User: The target is a DUF1566 domain-containing protein from Xanthomonas theicola, possibly just one domain of it.

Target sequence: MNPQKILLNVERLTINITQPPRGAELSAVLSSVAEGVQVPSEYRDLGGGDRIPQAQALREVAELGTGWRLETPHELFGLVDYGHKNKHGAYTRDESLKEGPYWTSQETPWFEGGRVVVGFYGGYVYDHDADGRAFARAVRVVGQ

Starting design, an 80-residue minibinder: SEAEEKIAELEDLVSDMKEIVESGGDDFFDNLELVQKFRRKMKELRELFLELRDEVLTPEQRAKVGNLFFEMLDFLIANQ

Backbone model:
Amino acid sequence: MNPQKILLNVERLTINITQPPRGAELSAVLSSVAEGVQVPSEYRDLGGGDRIPQAQALREVAELGTGWRLETPHELFGLVDYGHKNKHGAYTRDESLKEGPYWTSQETPWFEGGRVVVGFYGGYVYDHDADGRAFARAVRVVGQ
Amino acid sequence: SEAEEKIAELEDLVSDMKEIVESGGDDFFDNLELVQKFRRKMKELRELFLELRDEVLTPEQRAKVGNLFFEMLDFLIANQ
Repeated sequence: MNPQKILLNVERLTINITQPPRGAELSAVLSSVAEGVQVPSEYRDLGGGDRIPQAQALREVAELGTGWRLETPHELFGLVDYGHKNKHGAYTRDESLKEGPYWTSQETPWFEGGRVVVGFYGGYVYDHDADGRAFARAVRVVGQ
Repeated sequence: SEAEEKIAELEDLVSDMKEIVESGGDDFFDNLELVQKFRRKMKELRELFLELRDEVLTPEQRAKVGNLFFEMLDFLIANQ
């Protein structure tokens, strides 16, 4: 493996998560997920509700404008409920989430072009490559 | 127990990868041998996560695998 390629991959992988949310914000997110209470937020399904490539999901989020983003892996994984299937067959209490993988905001640090997904058909977290397809939804936290 | 053995391998692999990075300290990225060793371990890590994704796991096992995924993810991001 080329050392310069390793260094570039590592540097790129820190861009969006080098600073975790501040303690109060992180604590509120973790508490609401653990208790099943969601942080007040707005959501938009992307790709018309179909599975879409990563590039399309990122483009559509950018088109929504300020404050909109993909959910983090922690946010989506925190919605997994192994004891509850929603109306779509997804392991979650969130009735809007579908039975399949969802794109997250986090690029895969060990694979160039990959991105972390959360799969609600079984409550798994893994990565998709750049050519993979997944559902996507954007979020905007109310009052932020 | 085949799933439990793979989860134990995953724990060891995460620990091994952390040790490789830490052993190089500030010089990790200049040490071709350590970088190459880390790259090989990264391939093993990804393959093992994919194998466990396809296993029939209990909810407890799935949670543990997910927590290990996040542990490695957070470590790699923090060690730029």

How does it sit?

Reply: The structures and binding effects are all predictions and may be mistaken. On the binder's third helix, Phe69 lies against target Trp110, Val116, Val125 and Tyr126, and Phe70 against Pro73, His74, Phe77 and Val125. Binder Pro59 and Arg62 meet target Tyr82, while Leu73 and Leu76 reach Pro109. From the second helix, Met42 touches target Trp110 and Arg46 forms a salt bridge with Asp127.

User: Suppose someone swaps in p.Phe70Trp. Is that an upgrade for binding?

Reply: No, a large predicted downgrade. Phe70 nestles against target Pro73, His74, Phe77 and Val125, whereas the candidate has no reliable pose. The larger indole may not fit there.

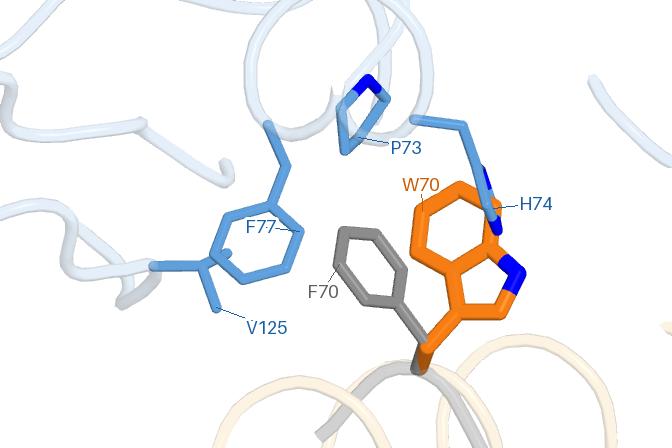
The p.Phe70Trp swap near target Pro73, His74, Phe77 and Val125, with the old side chain gray, the new one orange and target residues blue. In every panel, a dashed line is a polar contact in that particular model; the text follows the consensus of the predictions, so the two can differ.

User: If we introduce p.Phe70Pro, should we expect improvement?

Reply: No, expect a steep decline, with no dependable binding position. Proline removes the ring that fills that patch and, lacking a backbone NH, probably distorts the third helix.

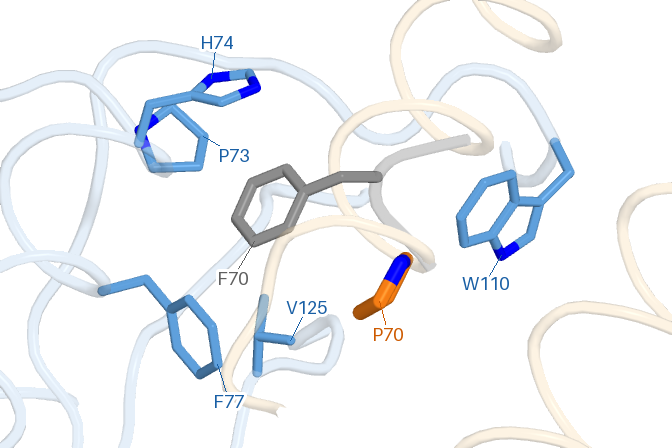
The p.Phe70Pro swap near target Pro73, His74, Phe77, Trp110 and Val125.

User: Claim: p.Asp74Asn binds better than the working design. Agree or disagree?

Reply: Disagree; it is predicted to bind far worse. Binder Asp74 only grazes target His74, yet the candidate cannot be placed with confidence. Losing the charge may matter, but so faint a contact doesn't explain the drop.

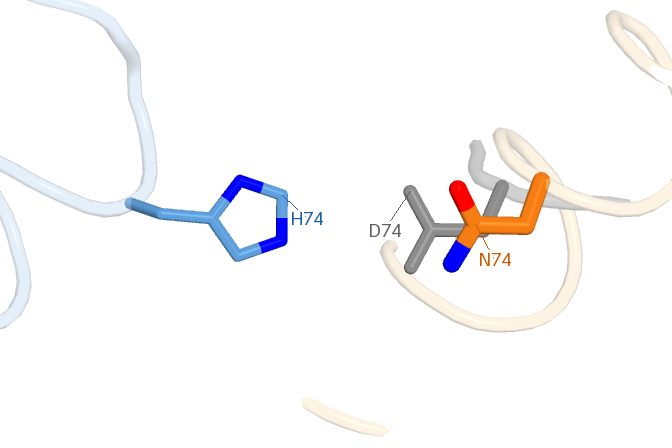
The p.Asp74Asn swap beside target His74.

User: Would p.Phe70Tyr be an upgrade?

Reply: No, a major downgrade in predicted binding, with no trustworthy pose. Tyrosine adds only a hydroxyl, so the patch around target Phe77 and Val125 may lack room or a hydrogen-bond partner for it.

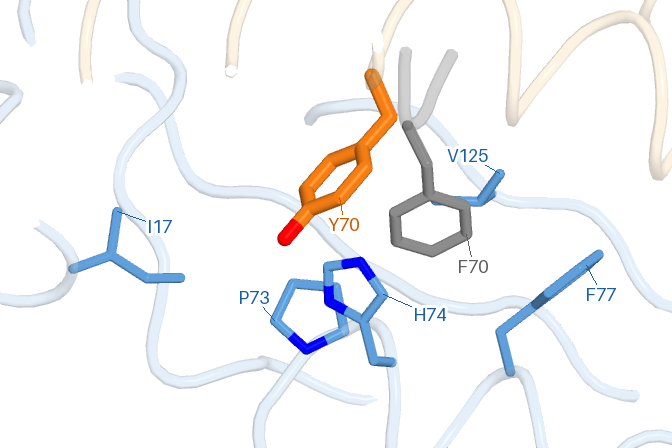
The p.Phe70Tyr swap near target Ile17, Pro73, His74, Phe77 and Val125.

User: Should we expect p.Arg53Trp to improve things?

Reply: No, expect a decline. Arg53, in a binder loop, rests on target Tyr124, while the candidate's placement is uncertain. A rigid indole may be a poor substitute for a flexible, charged chain.

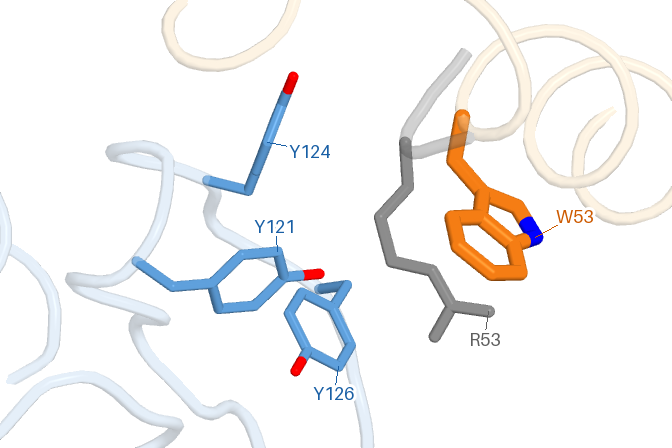
The p.Arg53Trp swap near target Tyr121, Tyr124 and Tyr126.

User: Claim: p.Arg46Lys with p.Phe69Trp makes a better binder.

Reply: Disagree; the pair is predicted to bind worse, and no clear pose emerges. Lysine could alter Arg46's salt bridge to target Asp127, and tryptophan could crowd Phe69's place between target Trp110 and Tyr126. Neither can be blamed separately.

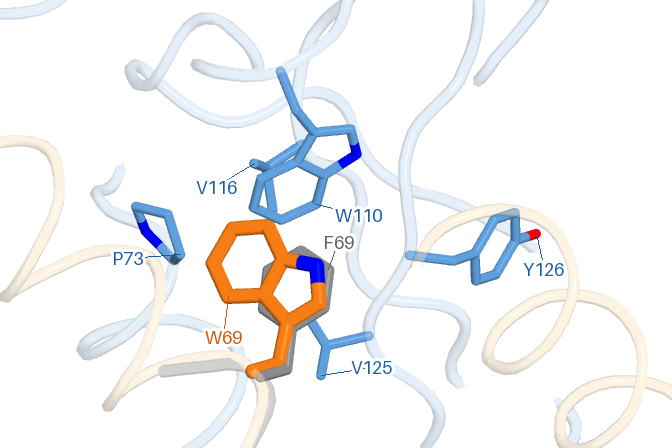
The p.Phe69Trp swap near target Pro73, Trp110, Val116, Val125 and Tyr126.

User: Suppose we combine p.Leu32Glu and p.Arg53Leu. An upgrade?

Reply: No, a large computed downgrade, without a credible pose. Leu32 has no lasting target contact in the working design, while Arg53 touches target Tyr124. Both tested replacements of Arg53 remove its charge, but here the added glutamate could also be responsible.

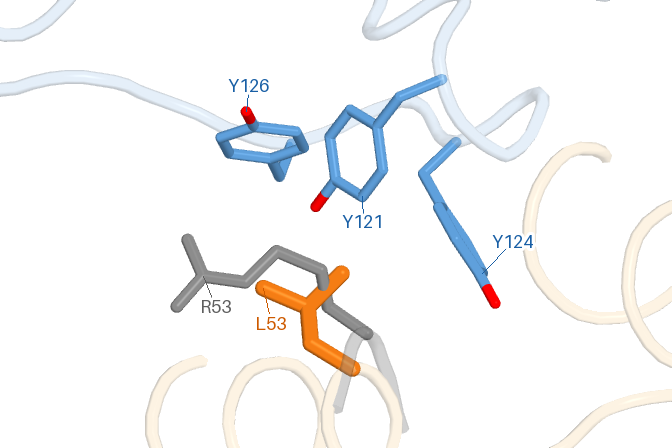
The p.Arg53Leu swap near target Tyr121, Tyr124 and Tyr126.

User: If we introduce p.Phe70Gln, should binding improve?

Reply: No, expect a sharp decline, again with no reliable placement. Glutamine suits helices, but its polar amide is probably a poor replacement for a ring against target Phe77 and Val125.

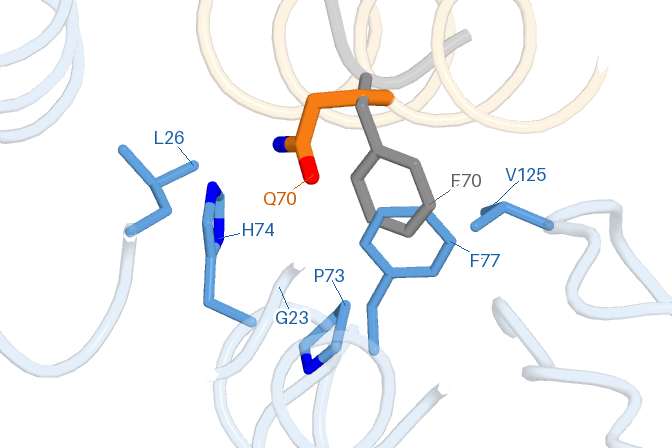
The p.Phe70Gln swap with target Gly23, Leu26, Pro73, His74, Phe77 and Val125.

User: Claim: p.Leu52Phe beats the working design.

Reply: Disagree; predicted binding is much worse. Leu52, on the second helix, only brushes target Tyr124, and the candidate has no dependable pose. The contacts don't explain this, though a bulkier ring might disturb the binder's own packing.

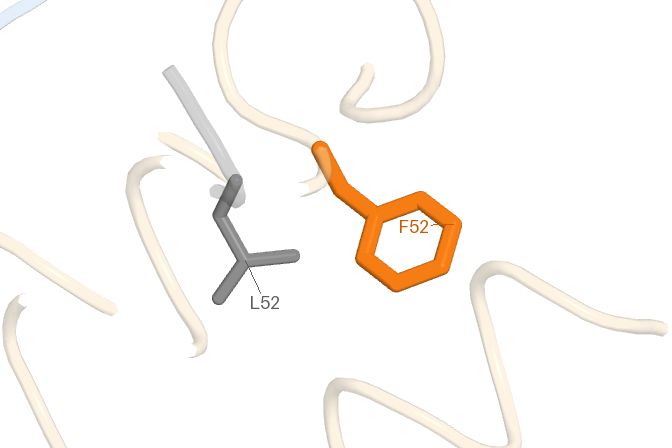
The p.Leu52Phe swap, with no target residue close enough to draw.

User: Would swapping in p.Asp74Lys be an upgrade?

Reply: No, a predicted downgrade, and the pose is uncertain. Like asparagine, lysine removes the negative charge beside target His74, which suggests the acid matters more than its light contact implies.

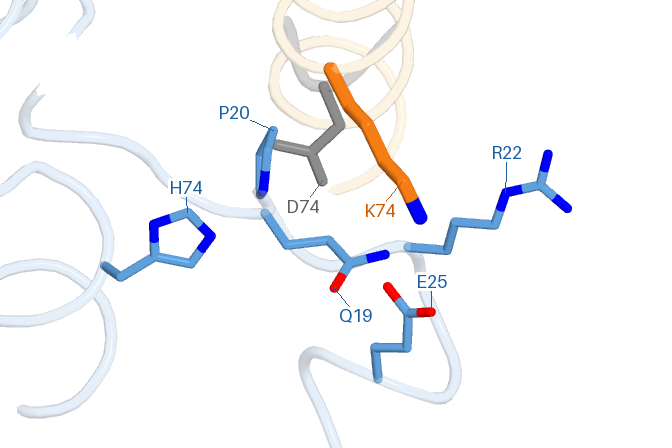
The p.Asp74Lys swap with target Gln19, Pro20, Arg22, Glu25 and His74.

User: Should we expect improvement from p.Asn31Leu with p.Leu50Glu?

Reply: Yes, a large improvement is expected, and this becomes the working design. Both sit on the second helix, where neither original residue keeps a target contact. The pose shifts and Glu50 now lies against target Tyr121, while Leu31 still has no steady partner. This candidate alone cannot divide the credit.

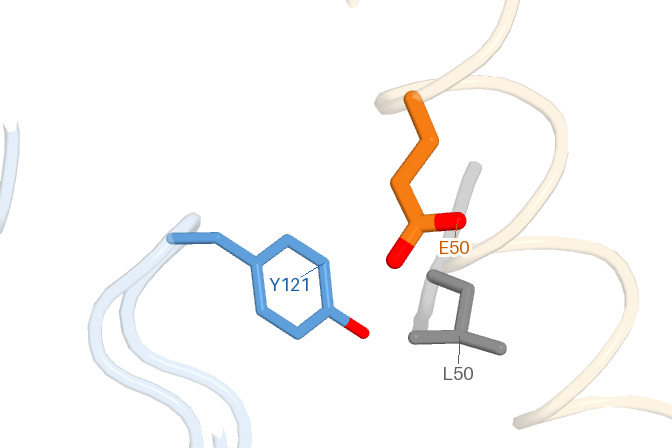
The p.Leu50Glu swap beside target Tyr121, with the old binder laid onto the new pose.

User: Claim: reverting with p.Glu50Leu, while keeping Leu31, gives a better binder.

Reply: Disagree; it is predicted to bind worse. The pose moves and the contact with target Tyr121 disappears, although binder Arg46 picks up target Phe111. This isolates a contribution from Glu50, perhaps because it can lie along the tyrosine while keeping its charged tip in water.

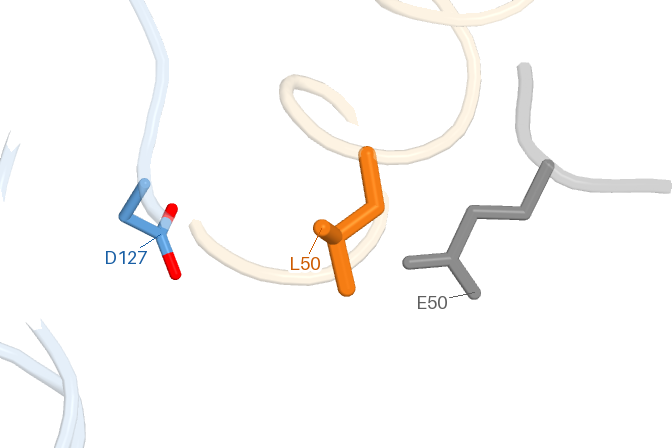
The p.Glu50Leu swap with target Asp127, the old binder laid onto the new pose.

User: Suppose we swap in p.Arg39Tyr and p.Phe49Tyr. An upgrade?

Reply: No, a modelled downgrade. On the second helix, Arg39 touches target Trp110 and Phe111 and forms a salt bridge with Asp127; Tyr39 keeps only Phe111. Tyr49 retains Phe49's contacts with target Tyr121 and Tyr124 but loses Gly122. The shifted binder gains contacts with target Tyr82 and Gln106, apparently too little compensation. The lost salt bridge is a plausible cause, but neither swap is isolated.

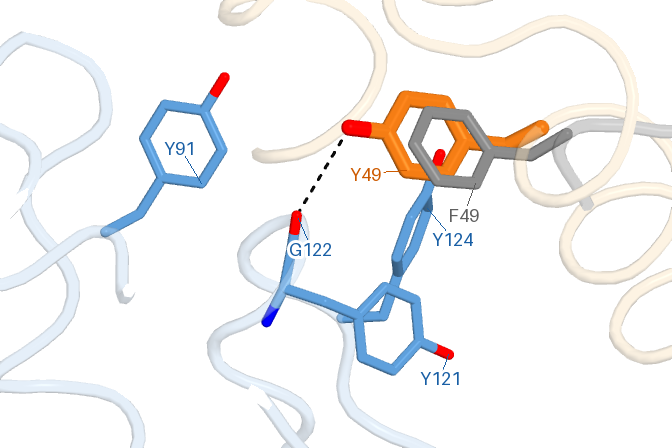
The p.Phe49Tyr swap near target Tyr91, Tyr121, Gly122 and Tyr124, with the old binder laid onto the new pose.

User: If we introduce p.Val35Met, should the binder improve?

Reply: No, expect a decline. Val35, on the second helix, sits against target Trp110, but the pose shifts and methionine holds no steady contact. A compact side chain seems to suit that indole better.

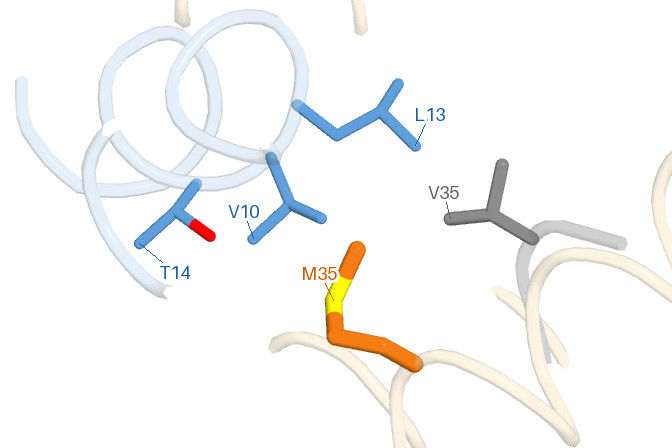
The p.Val35Met swap with target Val10, Leu13 and Thr14, the old binder laid onto the new pose.

User: Claim: p.Phe70Leu binds better than the working design.

Reply: Agree, it is predicted to bind better, and we carry it forward. Leucine keeps target His74, Phe77 and Val125 but gives up Pro73. As the pose shifts, binder Ala63 reaches target Tyr82, Ile77 reaches Gln106, and Asp74 hydrogen-bonds to His74, while Leu76 leaves Pro109. A smaller, nonpolar, helix-friendly residue may let the helix settle better, though the other swaps here were made on the starting design.

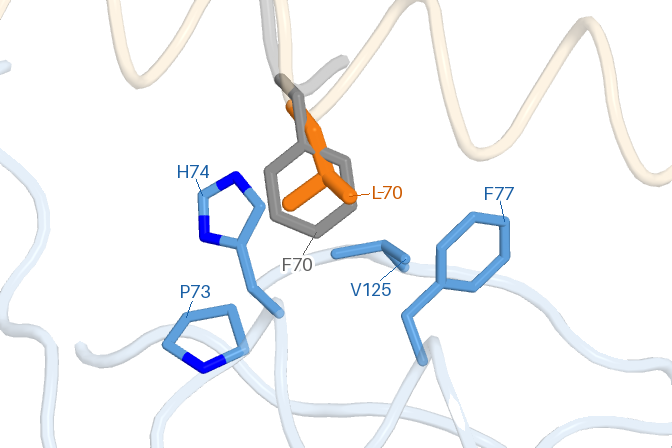
The p.Phe70Leu swap near target Pro73, His74, Phe77 and Val125.

User: Would p.Met42Gln be an upgrade?

Reply: Yes, a predicted upgrade, and it joins the working design. In the current pose Met42 only skims target Val125, whereas glutamine hydrogen-bonds to that residue's backbone. Satisfying a polar group on the target's strand probably outweighs binder Phe49 losing touch with target Tyr121.

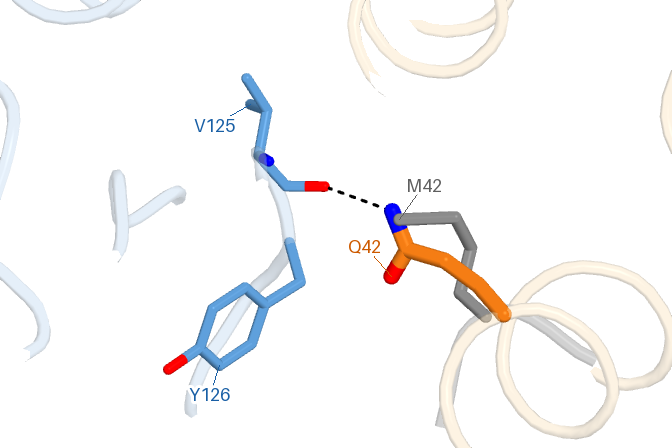
The p.Met42Gln swap beside target Val125 and Tyr126.

User: Should we expect a gain from p.Val56Ala?

Reply: Yes, improvement is expected, so it stays. Neither residue at this binder loop position holds a target contact, so the interface offers no explanation. Alanine might ease the turn into the third helix.

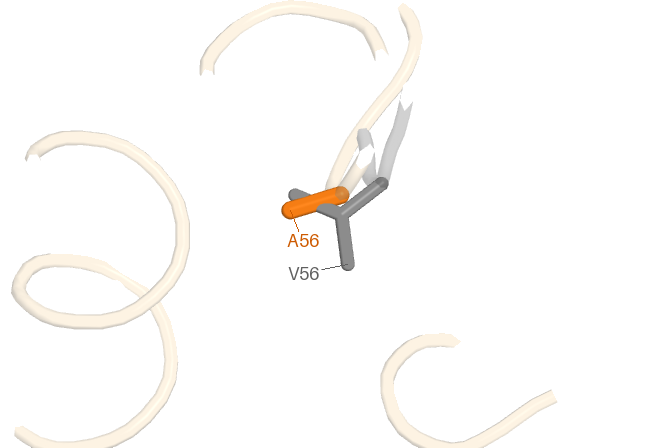
The p.Val56Ala swap, with no target residue near enough to draw.

User: Claim: p.Phe69Tyr makes a better binder.

Reply: Disagree; predicted binding is about equal, so Phe69 stays. Tyrosine keeps target Trp110, Val116, Val125 and Tyr126 and adds a hydrogen bond to Asp127. Binder Ile77 gains target Pro109, but Arg39 loses Trp110. The gains may simply offset that loss and the cost of taking a hydroxyl out of water.

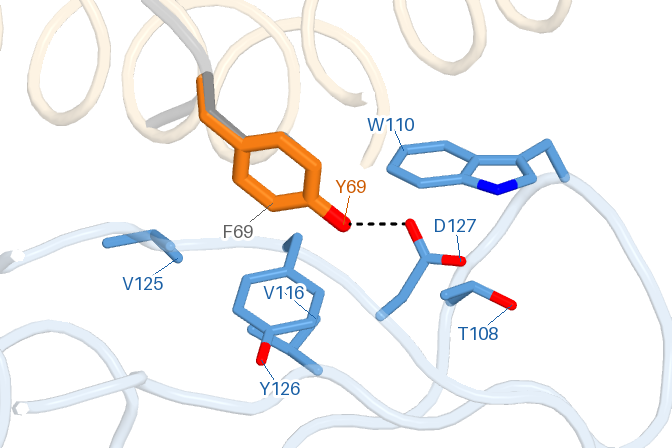
The p.Phe69Tyr swap near target Thr108, Trp110, Val116, Val125, Tyr126 and Asp127.

User: Which design comes out best overall?

Reply: The one carrying p.Asn31Leu, p.Met42Gln, p.Leu50Glu, p.Val56Ala and p.Phe70Leu. It is predicted to bind far better than the start, with a confidently modelled interface.

Final sequence: SEAEEKIAELEDLVSDMKEIVESGGDDFFDLLELVQKFRRKQKELRELFEELRDEALTPEQRAKVGNLFLEMLDFLIANQ

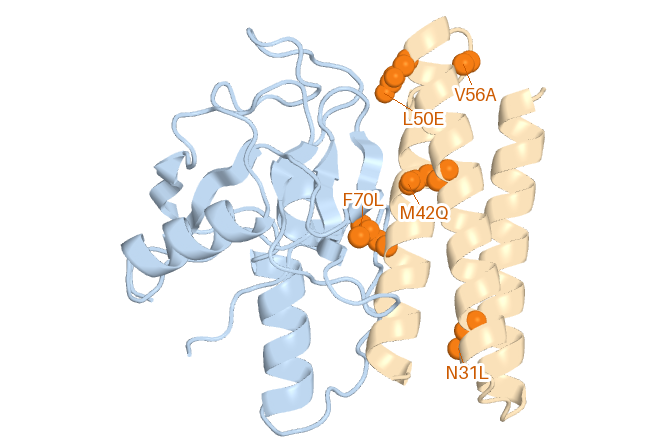
The final complex, with the target pale blue, the binder pale orange and side chains that differ from the start as orange spheres.

User: What does this target want from a binder?

Reply: The predictions favor nonpolar coverage of its aromatic surface. Binder Leu32, Val35, Met72, Leu73 and Leu76 gather around target Trp110, joined by a ring at 69, either phenylalanine or tyrosine. Leucine at 70 suits target His74, Phe77 and Val125. Binder Phe49, Arg62 and Val65 cover target Tyr124, while Pro59, Arg62 and Ala63 meet Tyr82.

They also favor well-placed polar partners: binder Arg39 for target Asp127, Gln42 for the Val125 backbone, Arg62 for the Gly122 backbone and Asp74 for His74. Glu50 and Ala56 are preferred too, although neither has a steady target contact in the final model.

They disfavor larger, polar or helix-breaking residues at binder position 70, losing the acid at 74, methionine at 35, phenylalanine at 52 and tryptophan at 53. Arg53 ends up near the like-charged target Lys85, but no tested replacement helps.